The target is a dinitrogenase iron-molybdenum cofactor biosynthesis domain-containing protein from a Deltaproteobacteria bacterium.

Target sequence: MVGKMSETVVAIPEFNGIVAPRLDCASKIIIAHLQNGQIKDKQELNLNNVNPYQLIGILTEKGVQKVICYHLCRRDWYSLRANGIEVMARISGNVEEILKNLAAGKLSTSNAIPFWRKGTDGICRGKGRSRRGRRGRRWEQD

Starting minibinder: QNPRITAEEFWDLILLFVEQEENLFRYYQRMAKRGNIPESVAYRQYEKDLRIIHRRMREVQRRYRRQQQQ

Co-folded model of the target and the binder:
């Protein structure tokens, strides 16, 4: 057991104090450090002149573990997850309240954004060369 | 001077595009599930229409950013 809790670093695209409606349309992102049920630090980053791939690099460099947003495009969703960043989607409302709830362990979400899966079932298989039928594609999420 | 987009109008326009995107997904996914068109065709048509929505969304975003920099 680790004797010391690590902090949680979260990013939230913001528009006038509220979660922005879409990540790739946001001009500002809040990066917050949460520890021991409290908001320890916050910083604002201006996203004007920052393309989506630069954003991923910045979030990774700053140690962001979670992105909290309302909506995002499929490309951003895959890019964040490929870099080990969890996406909490369909969250709206006041950013300060959301951060307080997350720090207190009260924020829960079950809302996924369904994305069309594009031939992503190309998982390597150790099975034989049998062709007893095609595996189904996953193109719907609950 | 051209009419300005308020922050609320910009927010509402982006949300409208988000709704259109999700409706587009549901429409083509349903068409493929019911067998009205092959899945590969549905995906290709979905991608085509999605690019149109994203282009319009970027146009609105660009106009709003320019307005804010005047």
């Amino acid at each position: 057991m680790v004797g010391k809790m690590s902090e949680t670093v979260v990013a939230i695209p913001e528009f006038n104090g509220i979660v922005a409606p879409r990540l790739d349309c946001a001009s500002k992102i809040i990066i917050a450090h949460l520890q021991n049920g409290q908001i320890k630090d916050k910083q604002e980053l201006n996203l004007n002149n920052v393309n989506p791939y630069q954003l991923i690099g910045i979030l990774t460099e700053k140690g962001v573990q979670k992105v909290i947003c309302y909506h995002l495009c499929r490309r951003d969703w895959y890019s964040l997850r490929a870099n080990g960043i969890e996406v909490m989607a369909r969250i709206s409302g006041n950013v300060e309240e959301i951060l307080k709830n997350l720090a207190a362990g009260k924020l829960s979400t079950s809302n996924a954004i369904p994305f069309w899966r594009k031939g992503t079932d190309g998982i390597c298989r150790g099975k034989g060369r049998s062709r007893r039928g095609r595996r189904g594609r996953r193109w719907e999420q609950d | 001077q051209n009419p300005r987009i308020t922050a609320e109008e910009f927010w509402d326009l982006i949300l409208l595009f988000v709704e259109q995107e999700e409706n587009l997904f549901r429409y083509y996914q349903r068409m493929a599930k019911r067998g009205n068109i092959p899945e590969s065709v549905a995906y290709r048509q979905y991608e085509k229409d999605l690019r149109i929505i994203h282009r319009r969304m970027r146009e609105v975003q660009r106009r709003y950013r320019r307005q804010q920099q005047q």

All structures and binding outcomes here are computed predictions rather than measurements.

## Round 1: I14Q, Y43R

The binder's I14, on helix 1, rests against target P21 and C25, while its Y43, on helix 2, hydrogen-bonds to target R74 and touches W116. Under I14Q and Y43R, predicted binding is far worse. No reliable complex emerges, so contacts cannot say why. The starting design remains the current lead.

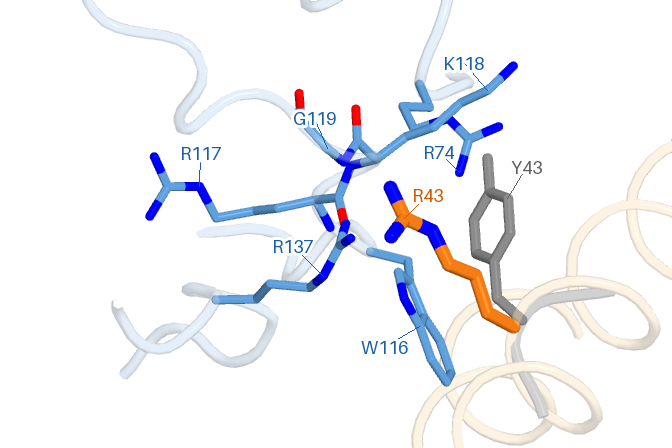
Y43R overlaid on the earlier pose near target R74 and W116, with the old side chain gray, the new orange and target residues blue. In every panel, a dashed line is a polar contact in that particular model; the text follows the consensus of the predictions, so the two can differ.

## Round 2: E21D, E47F

The binder's E21 and E47 form salt bridges with target R22 and R74, respectively. E21D with E47F is a large predicted loss for binding. The variant cannot be placed with confidence; disturbing both charge pairs at once may be too much.

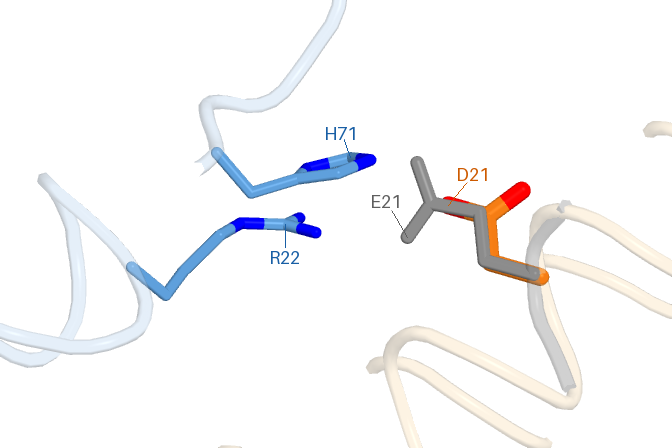
E21D overlaid on the earlier pose beside target R22 and H71.

## Round 3: E8A, F25L, H54D

On the binder, E8 has no steady partner, F25 lies against target P114, F115 and W116, and H54 hydrogen-bonds to target R22. In the E8A, F25L, H54D variant, the binder's modelled hold is stronger, making this the current lead.

The binder shifts, L25 keeps target F115 and W116, and D54 forms a salt bridge with R22. Giving that arginine a carboxylate partner is a plausible explanation, though no change is tested alone.

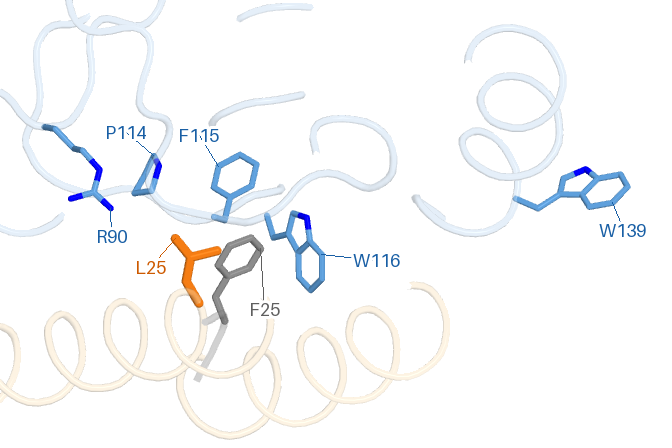
F25L beside target P114, F115 and W116.

## Round 4: L25Y, Y43M, M57S

The binder's L25 touches target F115 and W116, its Y43 meets R74 and W116 through K118, and its M57 covers R22 and C25. Predicted binding under L25Y, Y43M and M57S is severely impaired.

In a shifted pose, Y25 gains a hydrogen bond to the target's G119 backbone, but M43 has no steady contact and S57 only grazes R22. The lost packing probably outweighs the new bond.

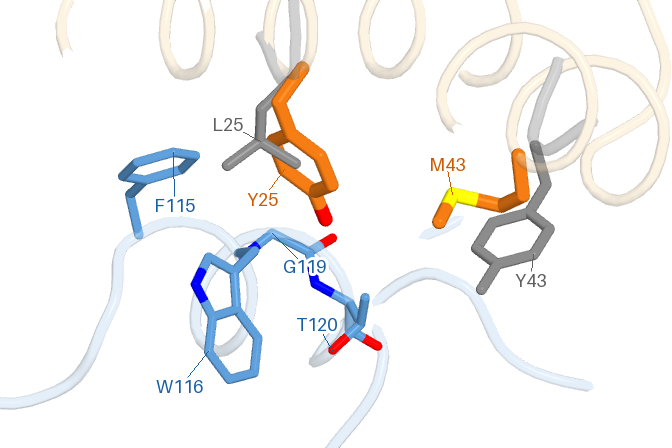
L25Y and Y43M near target F115, W116 and G119, with the old binder overlaid on the new pose.

## Round 5: W11H, E21D, E22D

The binder's W11 spans target F15, A20, P21, C25 and A26; its E21 pairs with R22, and its E22 with H71 and R90. Under W11H, E21D and E22D, predicted binding is essentially unaffected, and the current lead stays.

H11 keeps only target F15 and P21, D21 loses its salt bridge, and D22 retains R90. The shifted binder brings I14 against target P21, which may partly compensate.

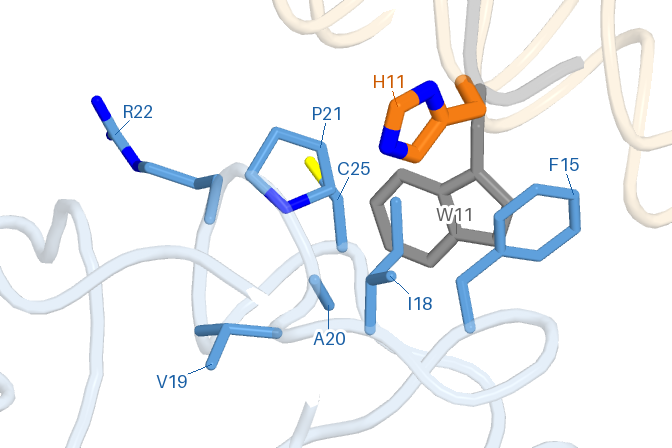
W11H beside target F15, P21 and C25.

## Round 6: S40T, Q61E

The binder's S40 brushes target K118, while its Q61 touches C25 and hydrogen-bonds to the D24 backbone. S40T with Q61E is roughly binding-neutral in the prediction and is not kept.

T40 has no steady partner, and E61 keeps target C25 but loses the hydrogen bond. Binder R58 gains a salt bridge to target D24 while approaching positive R22, so the effects may cancel.

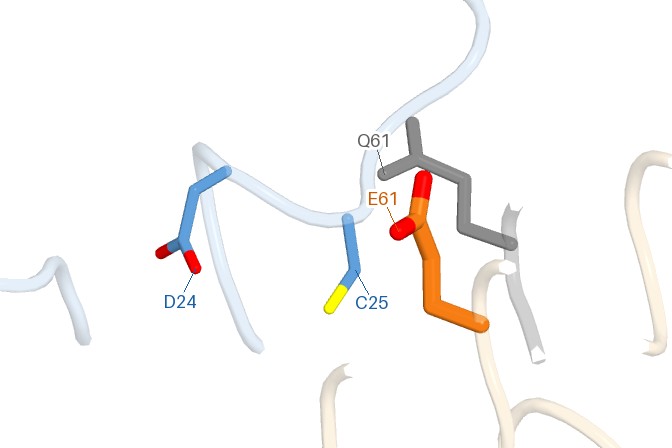
Q61E beside target D24 and C25.

## Round 7: A42Y, Y46W, E47R

The binder's A42 and Y46 sit against target W116, with Y46 also bonding to its backbone, and binder E47 pairs with R74. In the A42Y, Y46W, E47R variant, the predicted hold is far weaker.

Y42 loses contact, W46 touches target W116 and I123 without the backbone bond, and R47 faces positive R74. Extra bulk and charge repulsion probably displace the binder, whose E22 also loses target H71 and R90.

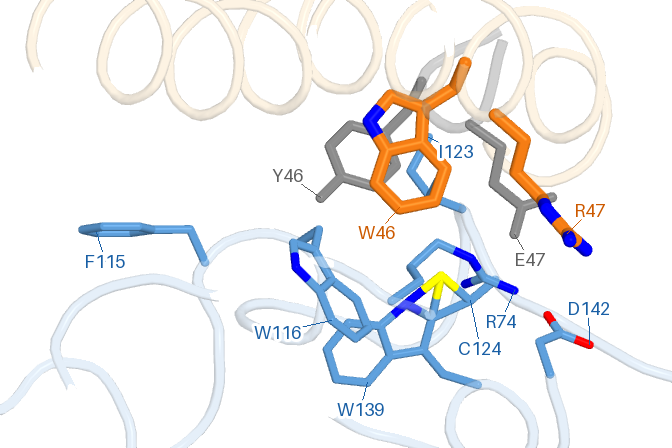
Y46W and E47R near target R74, W116 and I123.

## Round 8: W11F, D12N

The binder's W11 covers the target patch around F15, P21 and C25, while its D12 has no steady contact. Predicted binding under W11F and D12N is improved, and this becomes the current lead.

F11 meets target F15, I18, A20 and P21, and N12 stays unengaged. The smaller ring may let helix 1 settle better, since binder F10, I14 and L25 gain contacts with F15, P21 and P114, respectively. Removing D12's charge could also contribute.

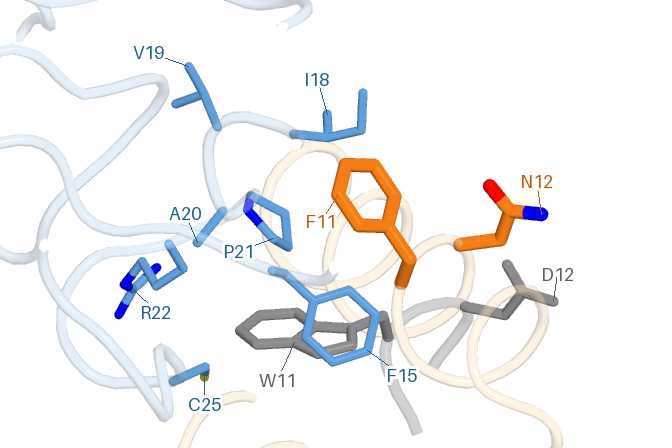
W11F and D12N near target F15, I18 and P21.

## Round 9: E39D, Y43F, Y64E

The binder's E39 skims the target's W116 loop, its Y43 bonds to R74 and touches W116, and its Y64 leans on F15. Under E39D, Y43F and Y64E, computed binding is far worse. There is no dependable pose to inspect, but losing the Y43 hydroxyl and swapping the Y64 ring for a charge are both suspects.

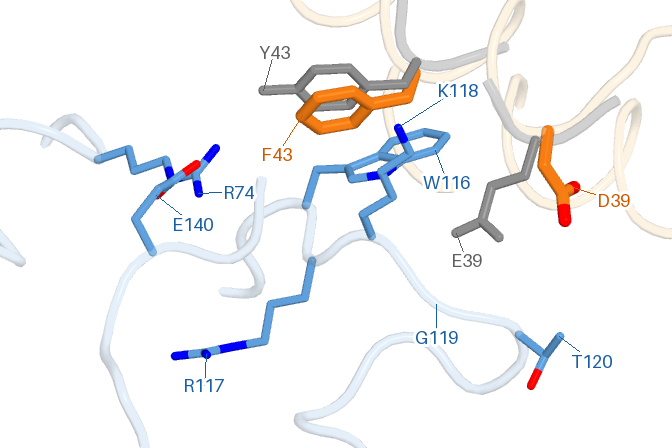
Y43F and E39D overlaid on the earlier pose near target R74, W116 and T120.

## Round 10: E21D, Y43R

The binder's E21 pairs with target R22, and its Y43 links R74 and W116. E21D with Y43R is a predicted loss for binding.

The binder moves, leaving D21 against target F115 and R43 against I123. Both positions abandon their partners, which likely explains the decline, although E21D was tolerated in round 5.

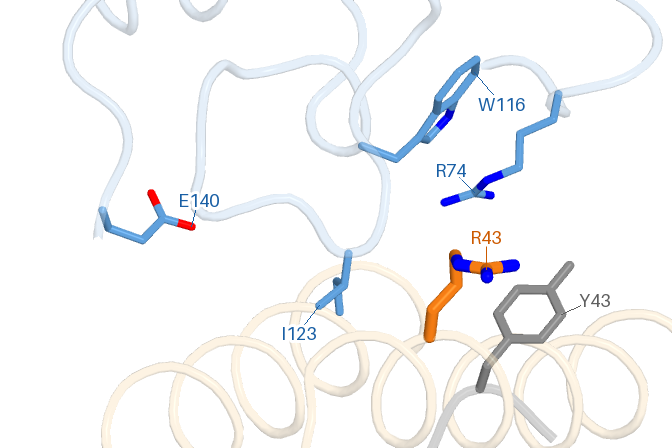
Y43R with target R74, W116 and I123.

## Round 11: I14Q, Y43R

The first round's pair returns on the current lead, where binder I14 touches target P21 and C25, and Y43 engages R74 and W116. In this variant, the modelled hold is weaker.

Q14 keeps both partners and adds target R22. R43 lies along target W116 and K118 without the R74 hydrogen bond, and binder E22 loses H71. Those losses seem a likelier cause than the glutamine's own fit.

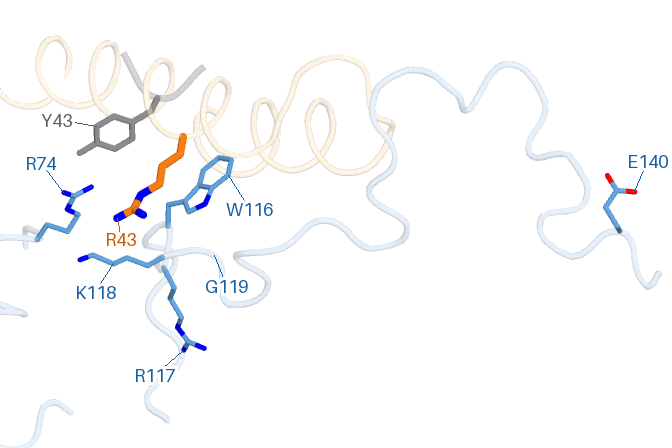
Y43R near target R74, W116 and K118.

## Round 12: E21Q, Y43I, Q61V

The binder's E21, Y43 and Q61 make polar links to target R22, R74 and the D24 backbone, respectively. Predicted binding under E21Q, Y43I and Q61V is greatly impaired.

Q21 holds target R22 by a hydrogen bond instead of a salt bridge. I43 and V61 still touch target W116 and C25, but neither side chain can hydrogen-bond, suggesting that packing cannot replace all these polar links together.

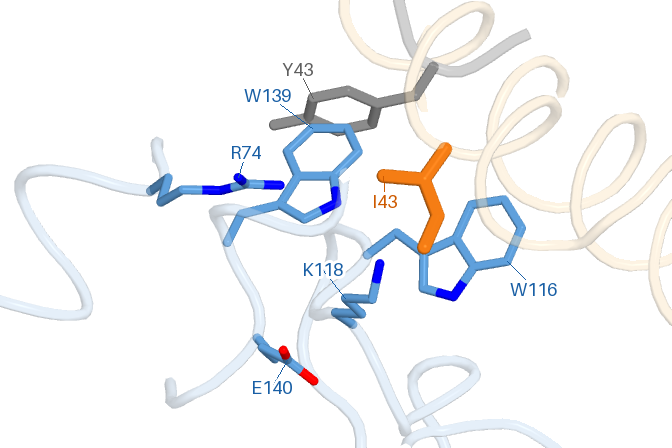
Y43I near target R74 and W116.

## Round 13: I14Q, E47N, M57A

The binder's I14 sits on target P21 and C25, its E47 now scarcely reaches R74, and its M57 covers R22 and C25. Under I14Q, E47N and M57A, predicted binding is better, and all three enter the current lead.

Q14 keeps the same partners, N47 hydrogen-bonds to target R74, and A57 retains R22. As the pose shifts, target H71 trades binder E22 for E21, and binder F10 reaches C25. The smaller helix 2 side chains may permit this reseating.

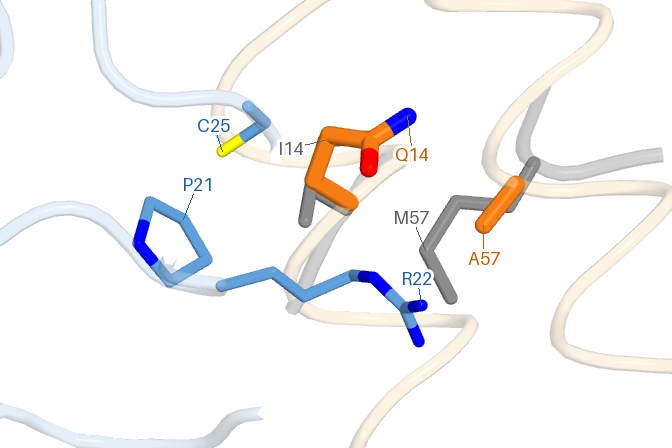
I14Q and M57A beside target P21, R22 and C25.

## Round 14: E21T, L50I, R65P

The binder's E21 links target R22 and H71, its L50 has no steady partner, and its R65 bonds to the D24 backbone. Combining E21T, L50I and R65P is a loss for computed binding.

T21 hardly reaches either partner, I50 stays unengaged, and P65 merely brushes target N48. The missing polar links are a likely cause, and proline may also fray the helix end.

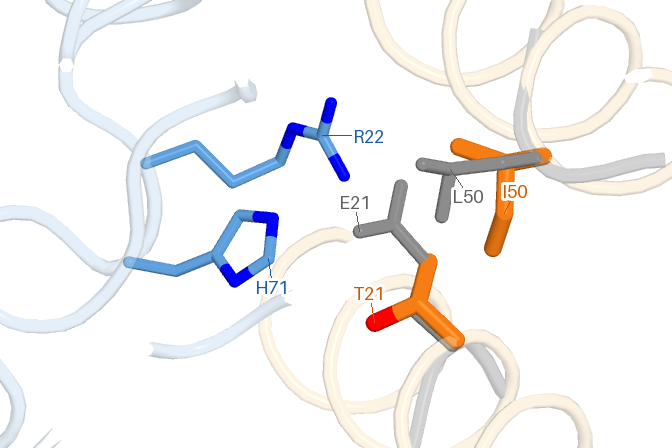
E21T and L50I with target R22 and H71, the old binder overlaid on the new pose.

## Round 15: Q29R, Y43R

The binder's Q29 touches target W116, and its Y43 lies along W116, R117 and K118. In the Q29R, Y43R variant, the predicted hold is about unchanged, so the current lead stays.

Both arginines rest against target W116. Y43 no longer bonds to target R74 in this lead, which may make it easier to replace than before, although the accompanying changes also differ.

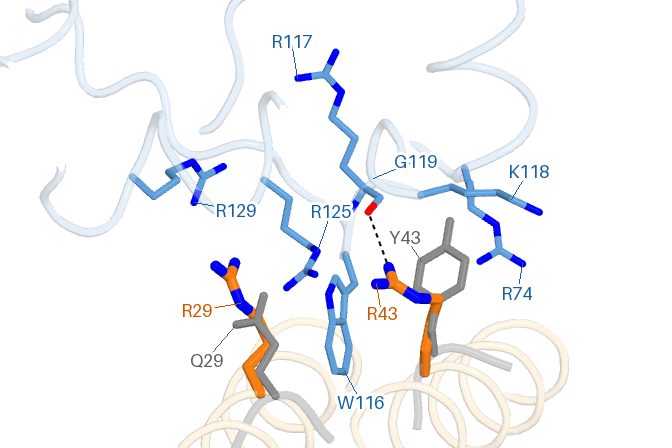
Y43R and Q29R around target W116, R117 and K118.

## Round 16: F11K, Q14M, Y43N

The binder's F11 meets target F15, I18 and P21, its Q14 meets P21 and C25, and its Y43 follows the W116 loop. Expected binding under F11K, Q14M and Y43N is badly impaired.

K11 and M14 keep the same neighbours, but lysine probably pays for bringing charge onto a nonpolar patch. N43 retains only target W116, and binder Y46 loses its backbone bond there, so both ends may suffer.

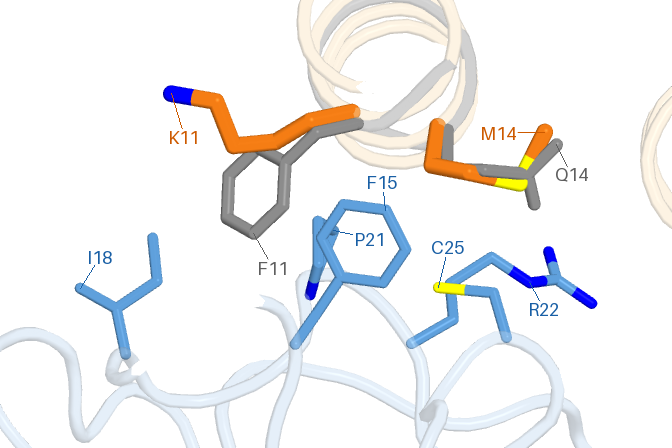
F11K and Q14M near target F15, P21 and C25, with the old binder overlaid on the new pose.

## Round 17: F10M, A42E

The binder's F10 contacts target F15 and C25, and its A42 sits against W116. Under F10M and A42E, predicted binding is much worse. No trustworthy pose is available; the missing ring or a larger, charged group beside the tryptophan could be responsible.

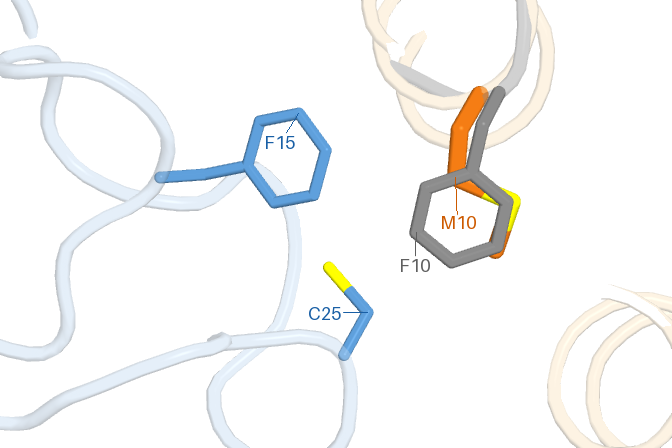
F10M overlaid on the earlier pose beside target F15 and C25.

## Round 18: F11Q, L15P

The binder's F11 covers target F15, I18 and P21, and its L15 touches P21 and Y70. F11Q with L15P is a large loss for modelled binding.

Q11 gives up target I18, P15 gives up Y70, and binder A7 and F10 also shed contacts. A mid-helix proline likely disturbs helix 1, compounding the loss of nonpolar surface.

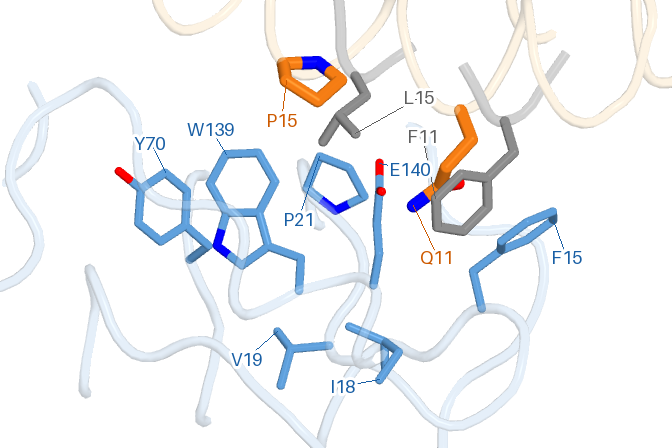
F11Q and L15P near target F15, I18, P21 and Y70.

## Round 19: F10L, E22Y

The binder's F10 lies against target F15 and C25, while its E22 forms a salt bridge with R90. In the F10L, E22Y variant, the predicted hold is weaker.

Y22 hydrogen-bonds to target H71 and touches R90 and P114, but L10 makes no steady contact. The tyrosine's gains apparently fall short of replacing the salt bridge and the F10 ring.

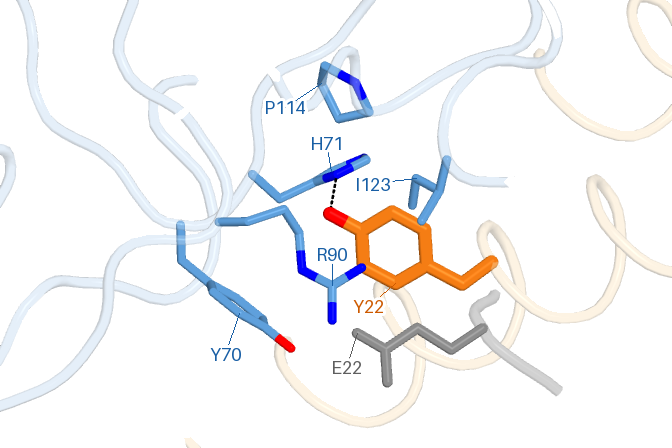
E22Y among target H71, R90 and P114.

## The final design

The best design is the round 13 lead, predicted to bind far better than the start. It carries E8A, W11F, D12N, I14Q, F25L, E47N, H54D and M57A.

Final sequence: QNPRITAAEFFNLQLLFVEQEENLLRYYQRMAKRGNIPESVAYRQYNKDLRIIDRRAREVQRRYRRQQQQ

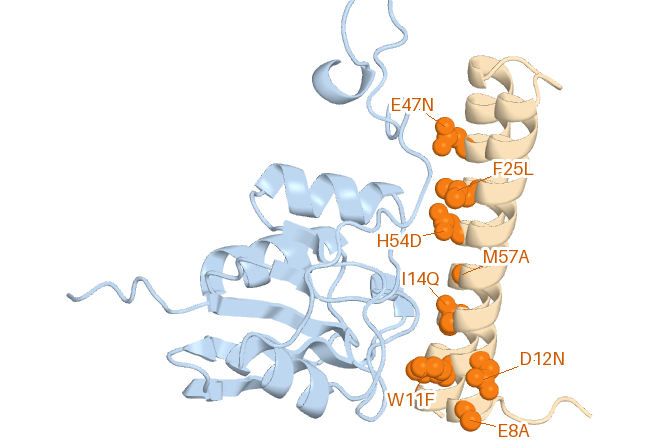
The final complex, with the target pale blue, the binder pale orange and side chains that differ from the start as orange spheres.

## What this target wants

The predictions favor nonpolar packing on two target patches, with polar links between them. Because changes came in groups, preferences at single positions remain inferences.

Around target F15, P21 and C25, they favor binder rings at 10, 11 and 64 and leucine at 15, with glutamine fitting at 14. Around target W116, they favor leucine at 25, a small alanine at 42 and tyrosines at 43 and 46. Arginine at 43 is tolerated only in a lead whose tyrosine has already left target R74.

Between the patches, binder E21 and D54 suit target R22, binder E22 suits R90, and binder N47 suits R74. Alanine suffices at 57, while binder R58, Q61 and R65 engage target D24.

The predictions argue against prolines in the helices, charge on the nonpolar patch around target F15, bulk at binder position 42, a positive residue at 47, and removing several polar links at once.